Researcher: The target is a pyridoxal phosphate-dependent enzyme from Bacillales: MERYITRGIANYLPAMLQQQLWKLVAQRENEQFKELEEIDYFHIFQFNMHNSQLYIKHKQERPEYVKIHKANYSKAININKVYIIREDDVDLSYYVMLLPEEY

The starting antibody Fv is: VH: QVQLQQSGPRLVRPSQTLSLTCAISGDSLSKPLSKHSWIRQSPSRGLEWLGRTLNLLGWYNDYAVSVKSRITVNPDTSRNQFTLQLNSVTPEDTALYYCARRVEGPDDNDDLTEYWGQGTLVTVSS VL: QSALTQPASVSGSPGQSITISCTGTSSDIRNLELLSWYQQHPDKAPKVLLYEVSIRPSGVSSRFSGSKSGNTASLTISGLQAEDQADYHCSSYTKNGEEVFGGGTKLTVL

A model of the two together, with the target as the first chain:
Amino acid sequence: MERYITRGIANYLPAMLQQQLWKLVAQRENEQFKELEEIDYFHIFQFNMHNSQLYIKHKQERPEYVKIHKANYSKAININKVYIIREDDVDLSYYVMLLPEEY
Amino acid sequence: QVQLQQSGPRLVRPSQTLSLTCAISGDSLSKPLSKHSWIRQSPSRGLEWLGRTLNLLGWYNDYAVSVKSRITVNPDTSRNQFTLQLNSVTPEDTALYYCARRVEGPDDNDDLTEYWGQGTLVTVSS
Amino acid sequence: QSALTQPASVSGSPGQSITISCTGTSSDIRNLELLSWYQQHPDKAPKVLLYEVSIRPSGVSSRFSGSKSGNTASLTISGLQAEDQADYHCSSYTKNGEEVFGGGTKLTVL
């Protein structure tokens, strides 16, 4: 399935974090598929620095889900939140990584 | 200053439909990721979540198993409100009914903003 | 059987710290990461004190703190004050997205 990023993501989110977020989406959607429930394709990622370690909070709202991960990136970033969502077109389904203000 | 104003009847006969409305002022019902819920409270059962409507690129409704066969929660974007309909009521549905709205706060640092209506005491009686 | 179990009542004196527990069963509520605490004064709607175990919304006193260990979450109120006398509810979500409340704990300030 095709994966896209917005200009805001390309400009402000390090590629290592982009790759990590894609892996987290794939892992979570695989878990959702195994449960045989409706799949929530709206992924929320929040970034927080704690004791010089960057953390990623992965959230969903249907059903409610939260999991915290250590980021594979050690520098400060200027982004607090990222969305990954699935878009369904007539002939194509694809994912977009975007900033909340781009939604 | 977001406010939730509840309206609806205070007395409903058994077997009829209980209908309540929650009007939102100061913010849009249609804010992405906003969650709008109905909760009731009685001395015998405490707080009970009944259901919600959620804006997640479209409106999704989820209901408590205990009332799922009788309940509908609907957004009304044109009036900036959401509603509860509970069919086939019995005296056991007598409770104080609340609406609630949960949104992410203006700060992206996980600041939760949750608003509750004033409550509507609904009595189901002959 | 309630999916979230709280003591029926707790009491403390002004200035003391108290803790209210909330225990999830293994059948429906195993992930307390989404646990919230509410304060409810008589004739008032509940108010969120904490969400996601320990996060305080803006405007909530730092006297309220939360933690979890295993299947039990705890609300701690330090520097107990008369206005803390209220009912306290925990809530969380089932795997199917149902919100569930505990039975509530009445706090009496002596």
């Amino acid at each position: 399935m095709e994966r896209y990023i917005t200009r805001g993501i390309a400009n402000y989110l390090p590629a290592m974090l982009q790759q990590q977020l894609w892996k987290l989406v794939a892992q979570r959607e695989n878990e959702q598929f195994k449960e045989l429930e409706e799949i929530d394709y709206f992924h929320i990622f929040q970034f927080n620095m704690h004791n010089s370690q960057l953390y990623i909070k992965h959230k969903q709202e249907r059903p409610e889900y939260v999991k915290i991960h250590k980021a594979n990136y050690s520098k400060a970033i200027n982004i607090n939140k990222v969305y990954i969502i699935r878009e369904d077109d007539v002939d194509l389904s694809y994912y977009v990584m975007l900033l909340p203000e781009e939604y | 200053q977001v406010q939730l104003q509840q309206s609806g009847p205070r007395l409903v006969r058994p077997s009829q439909t209980l209908s309540l409305t929650c009007a939102i002022s100061g913010d849009s019902l249609s804010k992405p990721l906003s969650k709008h819920s109905w909760i009731r409270q009685s001395p015998s059962r405490g707080l009970e979540w009944l259901g919600r409507t959620l804006n997640l690129l479209g409106w999704y409704n989820d209901y408590a198993v205990s009332v799922k066969s009788r309940i509908t929660v609907n957004p009304d974007t044109s009036r900036n409100q959401f509603t509860l309909q509970l069919n086939s009521v019995t005296p056991e549905d007598t409770a104080l009914y609340y609406c609630a709205r949960r949104v992410e706060g203006p700060d992206d640092n996980d600041d939760l903003t949750e608003y509750w209506g004033q409550g509507t005491l609904v009595t189901v009686s002959s | 059987q309630s999916a979230l179990t709280q003591p029926a009542s707790v009491s403390g004196s002004p200035g003391q710290s108290i803790t209210i527990s909330c225990t999830g069963t293994s059948s429906d509520i195993r992930n307390l990461e989404l646990l919230s605490w509410y304060q409810q004064h008589p004739d008032k709607a509940p108010k969120v004190l904490l969400y996601e175990v320990s996060i305080r919304p803006s405007g909530v006193s730092s006297r309220f703190s939360g933690s979890k260990s295993g299947n039990t979450a705890s609300l701690t109120i330090s520097g107990l004050q008369a206005e803390d006398q209220a009912d306290y509810h925990c809530s969380s979500y089932t795997k199917n997205g149902e919100e569930v409340f505990g039975g509530g704990t009445k706090l009496t300030v002596l």

Modeller: All structures and outcomes here are computed from predictions of the binding interface, rather than measured.

Researcher: Numbering each chain sequentially, with HC and LC marking the binder's heavy and light chains, what does HC Glu104Tyr/LC Tyr93Arg do? The glutamate forms a salt bridge with target Lys81, and the tyrosine rests against target Glu64.

Modeller: Predicted affinity falls. HC Tyr104 hydrogen-bonds to target Lys59, and LC Arg93 pairs with target Glu64. These gains may not repay losing the original bridge and aromatic packing, but either swap could be responsible.

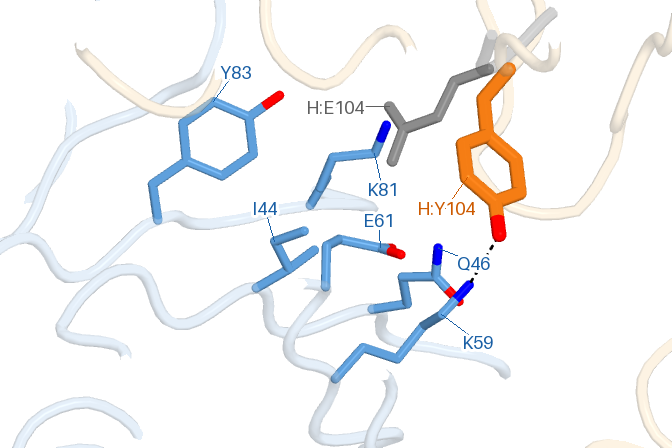
HC Glu104Tyr near target Lys59, Glu61 and Lys81, with the old side chain gray, the new one orange and target residues blue. Throughout, dashed lines are the polar contacts of just the one model drawn; a bond that most other predictions lack is treated as absent in the text.

Researcher: What about HC Leu57Gly/HC Glu104Thr? Alongside that Lys81 bridge, this changes a CDR-H2 leucine touching target Phe42, Ile85 and Tyr103.

Modeller: This variant is a better predicted binder and becomes the current lead. The HC Gly57 backbone hydrogen-bonds to target Tyr103, while HC Thr104 only grazes Lys81. Glycine's flexibility may permit that bond, though neither swap can be credited alone.

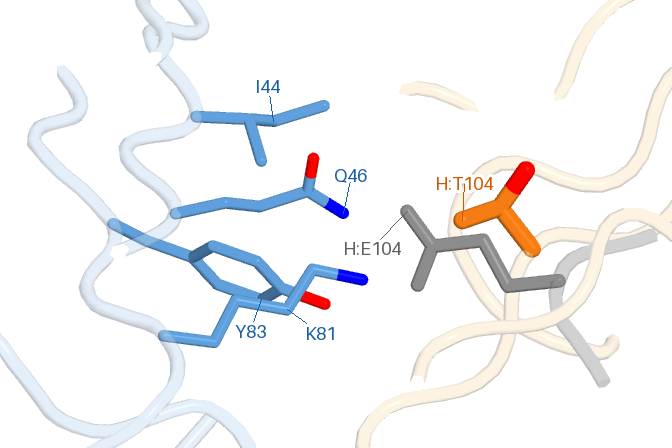
HC Glu104Thr beside target Ile44, Gln46, Lys81 and Tyr83.

Researcher: And HC Gly105Asn in CDR-H3, where the glycine backbone bonds to target Lys81?

Modeller: Predicted affinity rises, so the swap is carried forward. That bond persists, HC Asp107 and HC Asn109 gain hydrogen bonds to target Asn80, and HC Arg52 gains one to the target Glu61 backbone. A less flexible residue may steady the loop against the target.

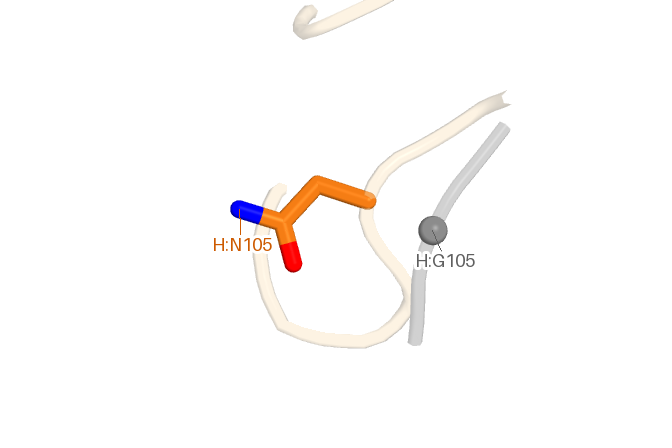
The site of HC Gly105Asn.

Researcher: LC Leu34, in CDR-L1, lies against target Glu64, Tyr65 and Val66. How does LC Leu34Glu fare?

Modeller: It is predicted to weaken binding. Glutamate keeps the Glu64 and Val66 contacts but loses Tyr65. A negative charge probably suits neither the acidic neighbor nor the nonpolar valine.

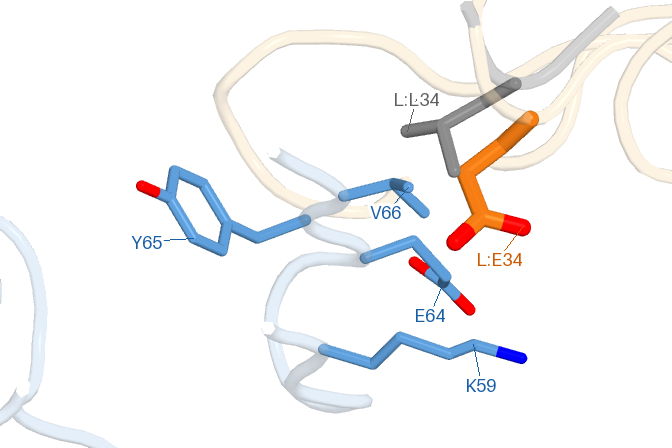
LC Leu34Glu with target Lys59, Glu64, Tyr65 and Val66.

Researcher: What about HC Asn109Pro? This CDR-H3 asparagine nestles against target Gln46 and Asn80, hydrogen-bonding to both and to Phe47 and Asn48.

Modeller: The variant is a poorer predicted binder. Proline retains the packing and the backbone bond to Gln46, but loses the bonds to Asn48 and the Phe47 and Asn80 backbones. The missing side-chain amide likely explains the cost.

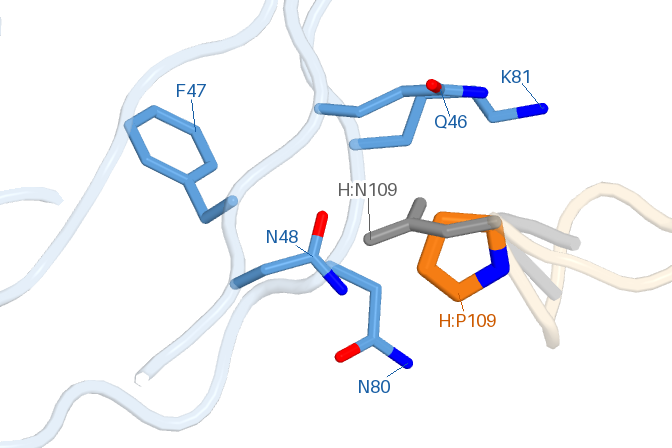
HC Asn109Pro among target Gln46, Phe47, Asn48 and Asn80.

Researcher: In CDR-H1, HC Pro32 contacts target Tyr103. What happens with HC Pro32Leu?

Modeller: The swap is predicted to strengthen binding and joins the current lead. Leucine reaches target Phe42 as well as Tyr103. Covering more of this aromatic patch plausibly outweighs two losses, the HC Arg52 bond to target Glu61 and the HC Leu56 contact with target Arg62.

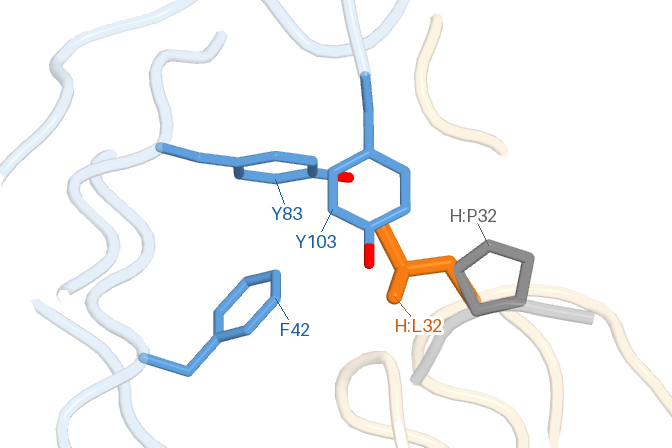
HC Pro32Leu beside target Phe42, Tyr83 and Tyr103.

Researcher: Consider LC Leu34Ile/LC Glu52Tyr. The leucine covers target Glu64 through Val66, and the CDR-L2 glutamate bridges target Lys57 and Lys59.

Modeller: Predicted affinity falls sharply. The binder cannot be placed reliably, so its new contacts are unknown. Removing the charge that pairs with the lysines is a plausible cause, but isoleucine's different branching could also matter.

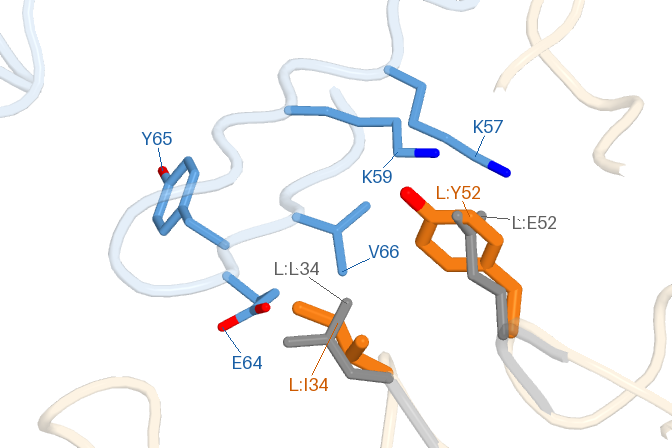
LC Leu34Ile/LC Glu52Tyr overlaid on the earlier pose, with target Lys57, Lys59 and Glu64 through Val66.

Researcher: And HC Arg52Ser? That CDR-H2 arginine sits near another positive charge, target Arg62.

Modeller: It gives a much poorer predicted binder. Serine makes no lasting contact, and HC Lys35 loses its salt bridge to target Glu61. Despite the apparent repulsion, arginine may help organize the charged residues around this target loop.

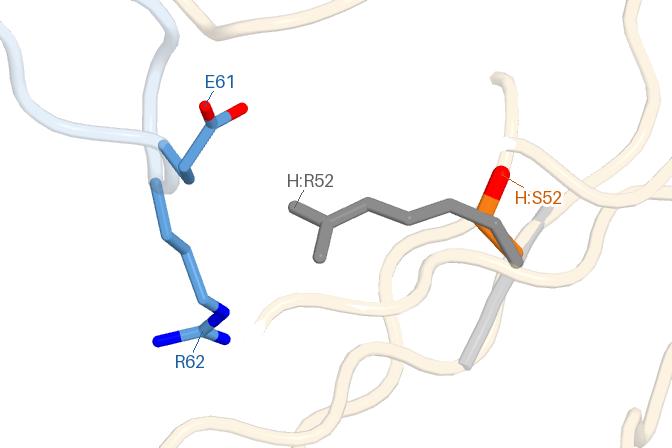
HC Arg52Ser near target Glu61 and Arg62.

Researcher: What of HC Asp107Thr/LC Leu34Val? The aspartate's backbone bonds to target Asn80, and the leucine again lies across target Glu64 through Val66.

Modeller: Together they are predicted to weaken binding greatly. The binder shifts position, and neither new residue holds a contact. Valine may be too short, or threonine may reshape CDR-H3; their effects cannot be separated.

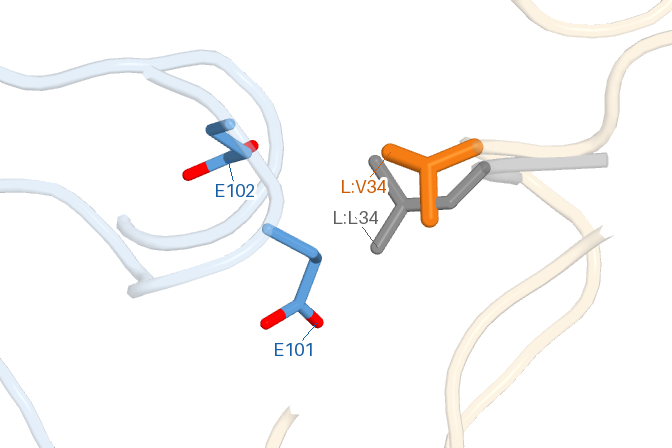
LC Leu34Val with target Glu101 and Glu102, the earlier binder overlaid on the variant's pose.

Researcher: LC Gly97, in CDR-L3, just brushes target Pro63 and Glu64. What does LC Gly97Asn do?

Modeller: Predicted affinity falls, even though asparagine settles against target Pro63. The contacts do not explain this result.

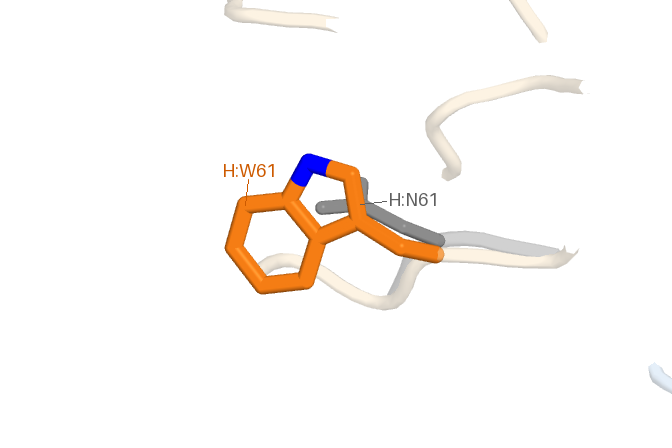
The site of HC Asn61Trp.

Researcher: That site belongs to HC Asn61Trp, the variant preceding LC Gly97Asn. The original CDR-H2 asparagine hardly reaches target Arg62. How does it compare with the current lead?

Modeller: It is a far poorer predicted binder. The tryptophan's backbone bonds to Arg62, but its ring finds no target partner. Its bulk may disturb the loop, although the contacts leave the cause unclear. Neither it nor LC Gly97Asn is kept.

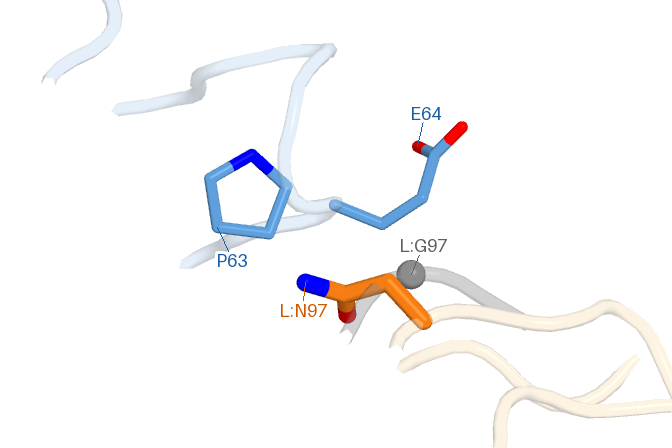
LC Gly97Asn beside target Pro63 and Glu64.

Researcher: How about HC Asp108Thr, where the CDR-H3 aspartate skims target Asn80 and Lys81?

Modeller: Predicted affinity is essentially unchanged, and the current lead stays. The threonine backbone bonds to Lys81, and HC Asp110 gains a salt bridge to target Lys57, so added contacts need not bring an advantage.

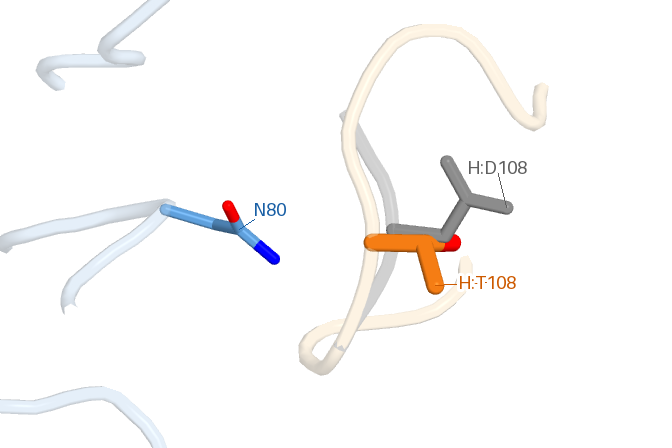
HC Asp108Thr near target Asn80.

Researcher: HC Asn105 bonds to target Lys81 through its backbone. What about HC Asn105Asp?

Modeller: It is a comparable predicted binder and is not adopted. The same bond remains, suggesting that backbone shape matters more here than side-chain charge.

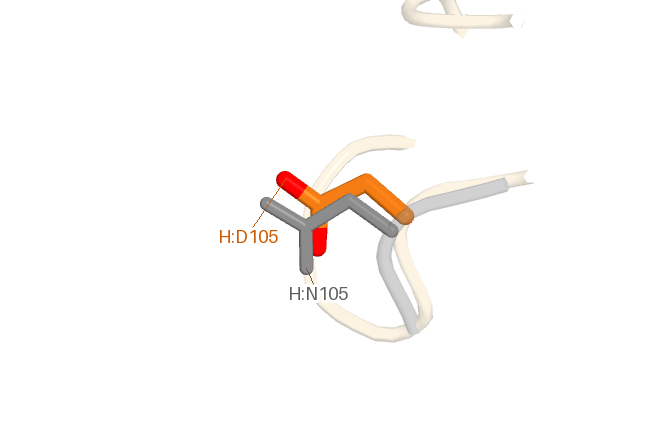
The site of HC Asn105Asp.

Researcher: And LC Asn96Ser, at a CDR-L3 position in glancing contact with target Pro63?

Modeller: Predicted binding holds about level, so asparagine stays. Serine is equally peripheral, which probably explains the tolerance.

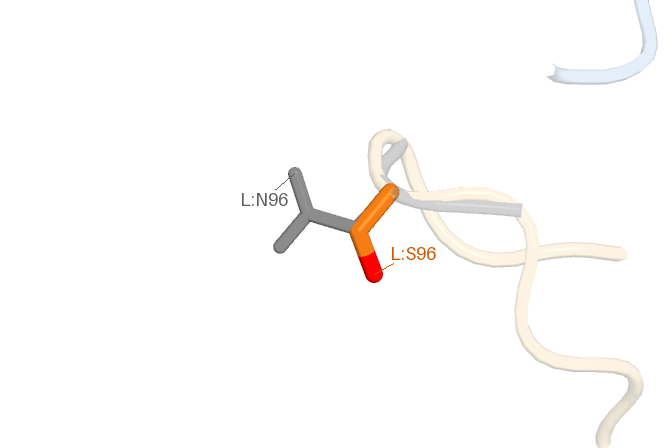
The site of LC Asn96Ser.

Researcher: In the same loop, LC Tyr93 leans on target Glu64. What follows from LC Tyr93Asn?

Modeller: Predicted affinity falls steeply. Asparagine scarcely reaches Glu64, suggesting that the broad ring supplies packing a small polar group cannot.

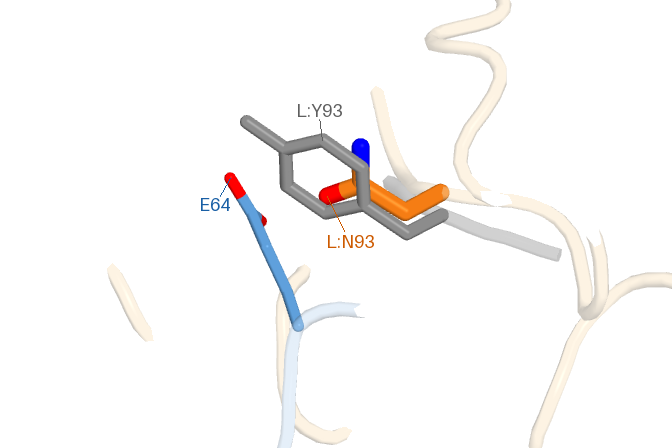
LC Tyr93Asn beside target Glu64.

Researcher: What does LC Leu34Lys do to the leucine's site on target Glu64, Tyr65 and Val66?

Modeller: It is predicted to weaken binding severely, and no dependable arrangement emerges. Lysine might have paired with Glu64, but with both charges faring poorly, the site seems to prefer leucine's nonpolar shape.

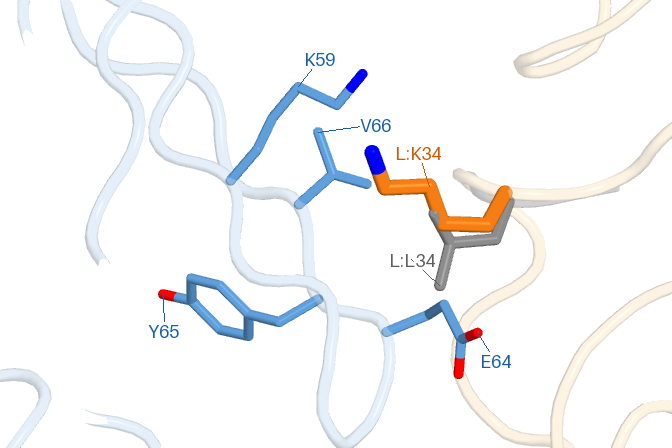
LC Leu34Lys overlaid on the earlier pose, with target Lys59, Glu64, Tyr65 and Val66.

Researcher: HC Lys35, in CDR-H1, forms salt bridges with target Glu61 and Glu64. How does HC Lys35Thr fare?

Modeller: The variant is a much poorer predicted binder. Threonine has no stable partner, and fresh CDR-H2 contacts with target Glu61 and Arg62 do not compensate. The acidic pair probably needs a long, positive side chain.

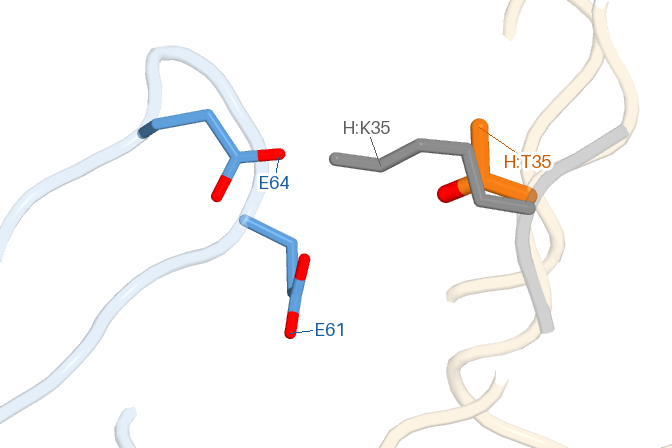
HC Lys35Thr with target Glu61 and Glu64.

Researcher: And HC Asn109Ser/LC Gly97Asn? The original asparagine engages target Gln46, Phe47, Asn48 and Asn80, while the glycine lightly touches target Pro63 and Glu64.

Modeller: Predicted affinity falls a long way. HC Ser109 bonds to Gln46 and Phe47 but loses Asn48 and Asn80. LC Asn97 meets Pro63 and bonds to the Glu64 backbone. Since that LC swap alone costs less, the shorter serine probably adds to the damage.

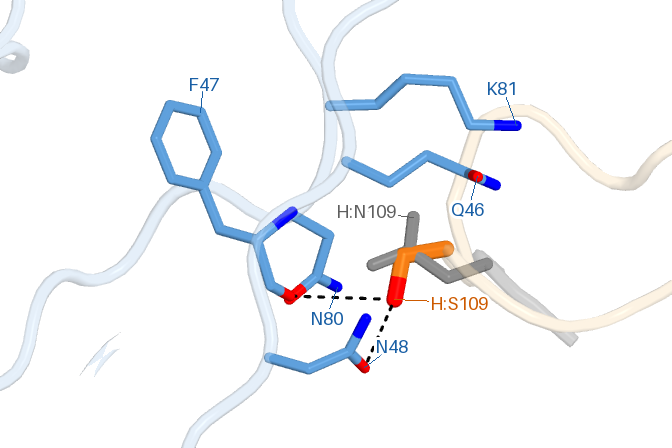
HC Asn109Ser among target Gln46, Phe47, Asn48 and Asn80.

Researcher: Which design is best overall?

Modeller: HC Pro32Leu/HC Leu57Gly/HC Glu104Thr/HC Gly105Asn is a far better predicted binder than the start, with a confidently modelled interface: VH: QVQLQQSGPRLVRPSQTLSLTCAISGDSLSKLLSKHSWIRQSPSRGLEWLGRTLNLGGWYNDYAVSVKSRITVNPDTSRNQFTLQLNSVTPEDTALYYCARRVTNPDDNDDLTEYWGQGTLVTVSS VL: QSALTQPASVSGSPGQSITISCTGTSSDIRNLELLSWYQQHPDKAPKVLLYEVSIRPSGVSSRFSGSKSGNTASLTISGLQAEDQADYHCSSYTKNGEEVFGGGTKLTVL

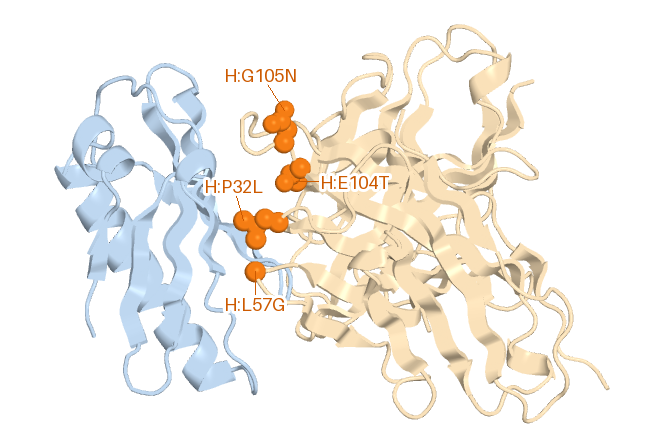
The final complex, with the target pale blue, the binder pale orange and side chains differing from the start as orange spheres.

Researcher: What does this target want from a binder?

Modeller: The predictions favor nonpolar side chains, HC Leu32 and HC Leu33, over the patch formed by target Phe42, Ile44, Tyr83 and Tyr103. They also favor LC Leu34 across target Glu64 through Val66, with the ring of LC Tyr93 against Glu64.

Among the charges, HC Lys35 pairs with target Glu61 and Glu64, apparently supported by HC Arg52. LC Glu52 meets target Lys57 and Lys59, and HC Asp62 meets target Arg62, though neither pairing is tested alone. In CDR-H3, the preference is for asparagine or aspartate at HC 105, and for the HC Asn109 amide bonding to target Phe47, Asn48 and Asn80.

The predictions argue against charge at LC 34, tryptophan at HC 61, asparagine at LC 97, and shorter side chains at HC 35, HC 52, HC 109 or LC 93.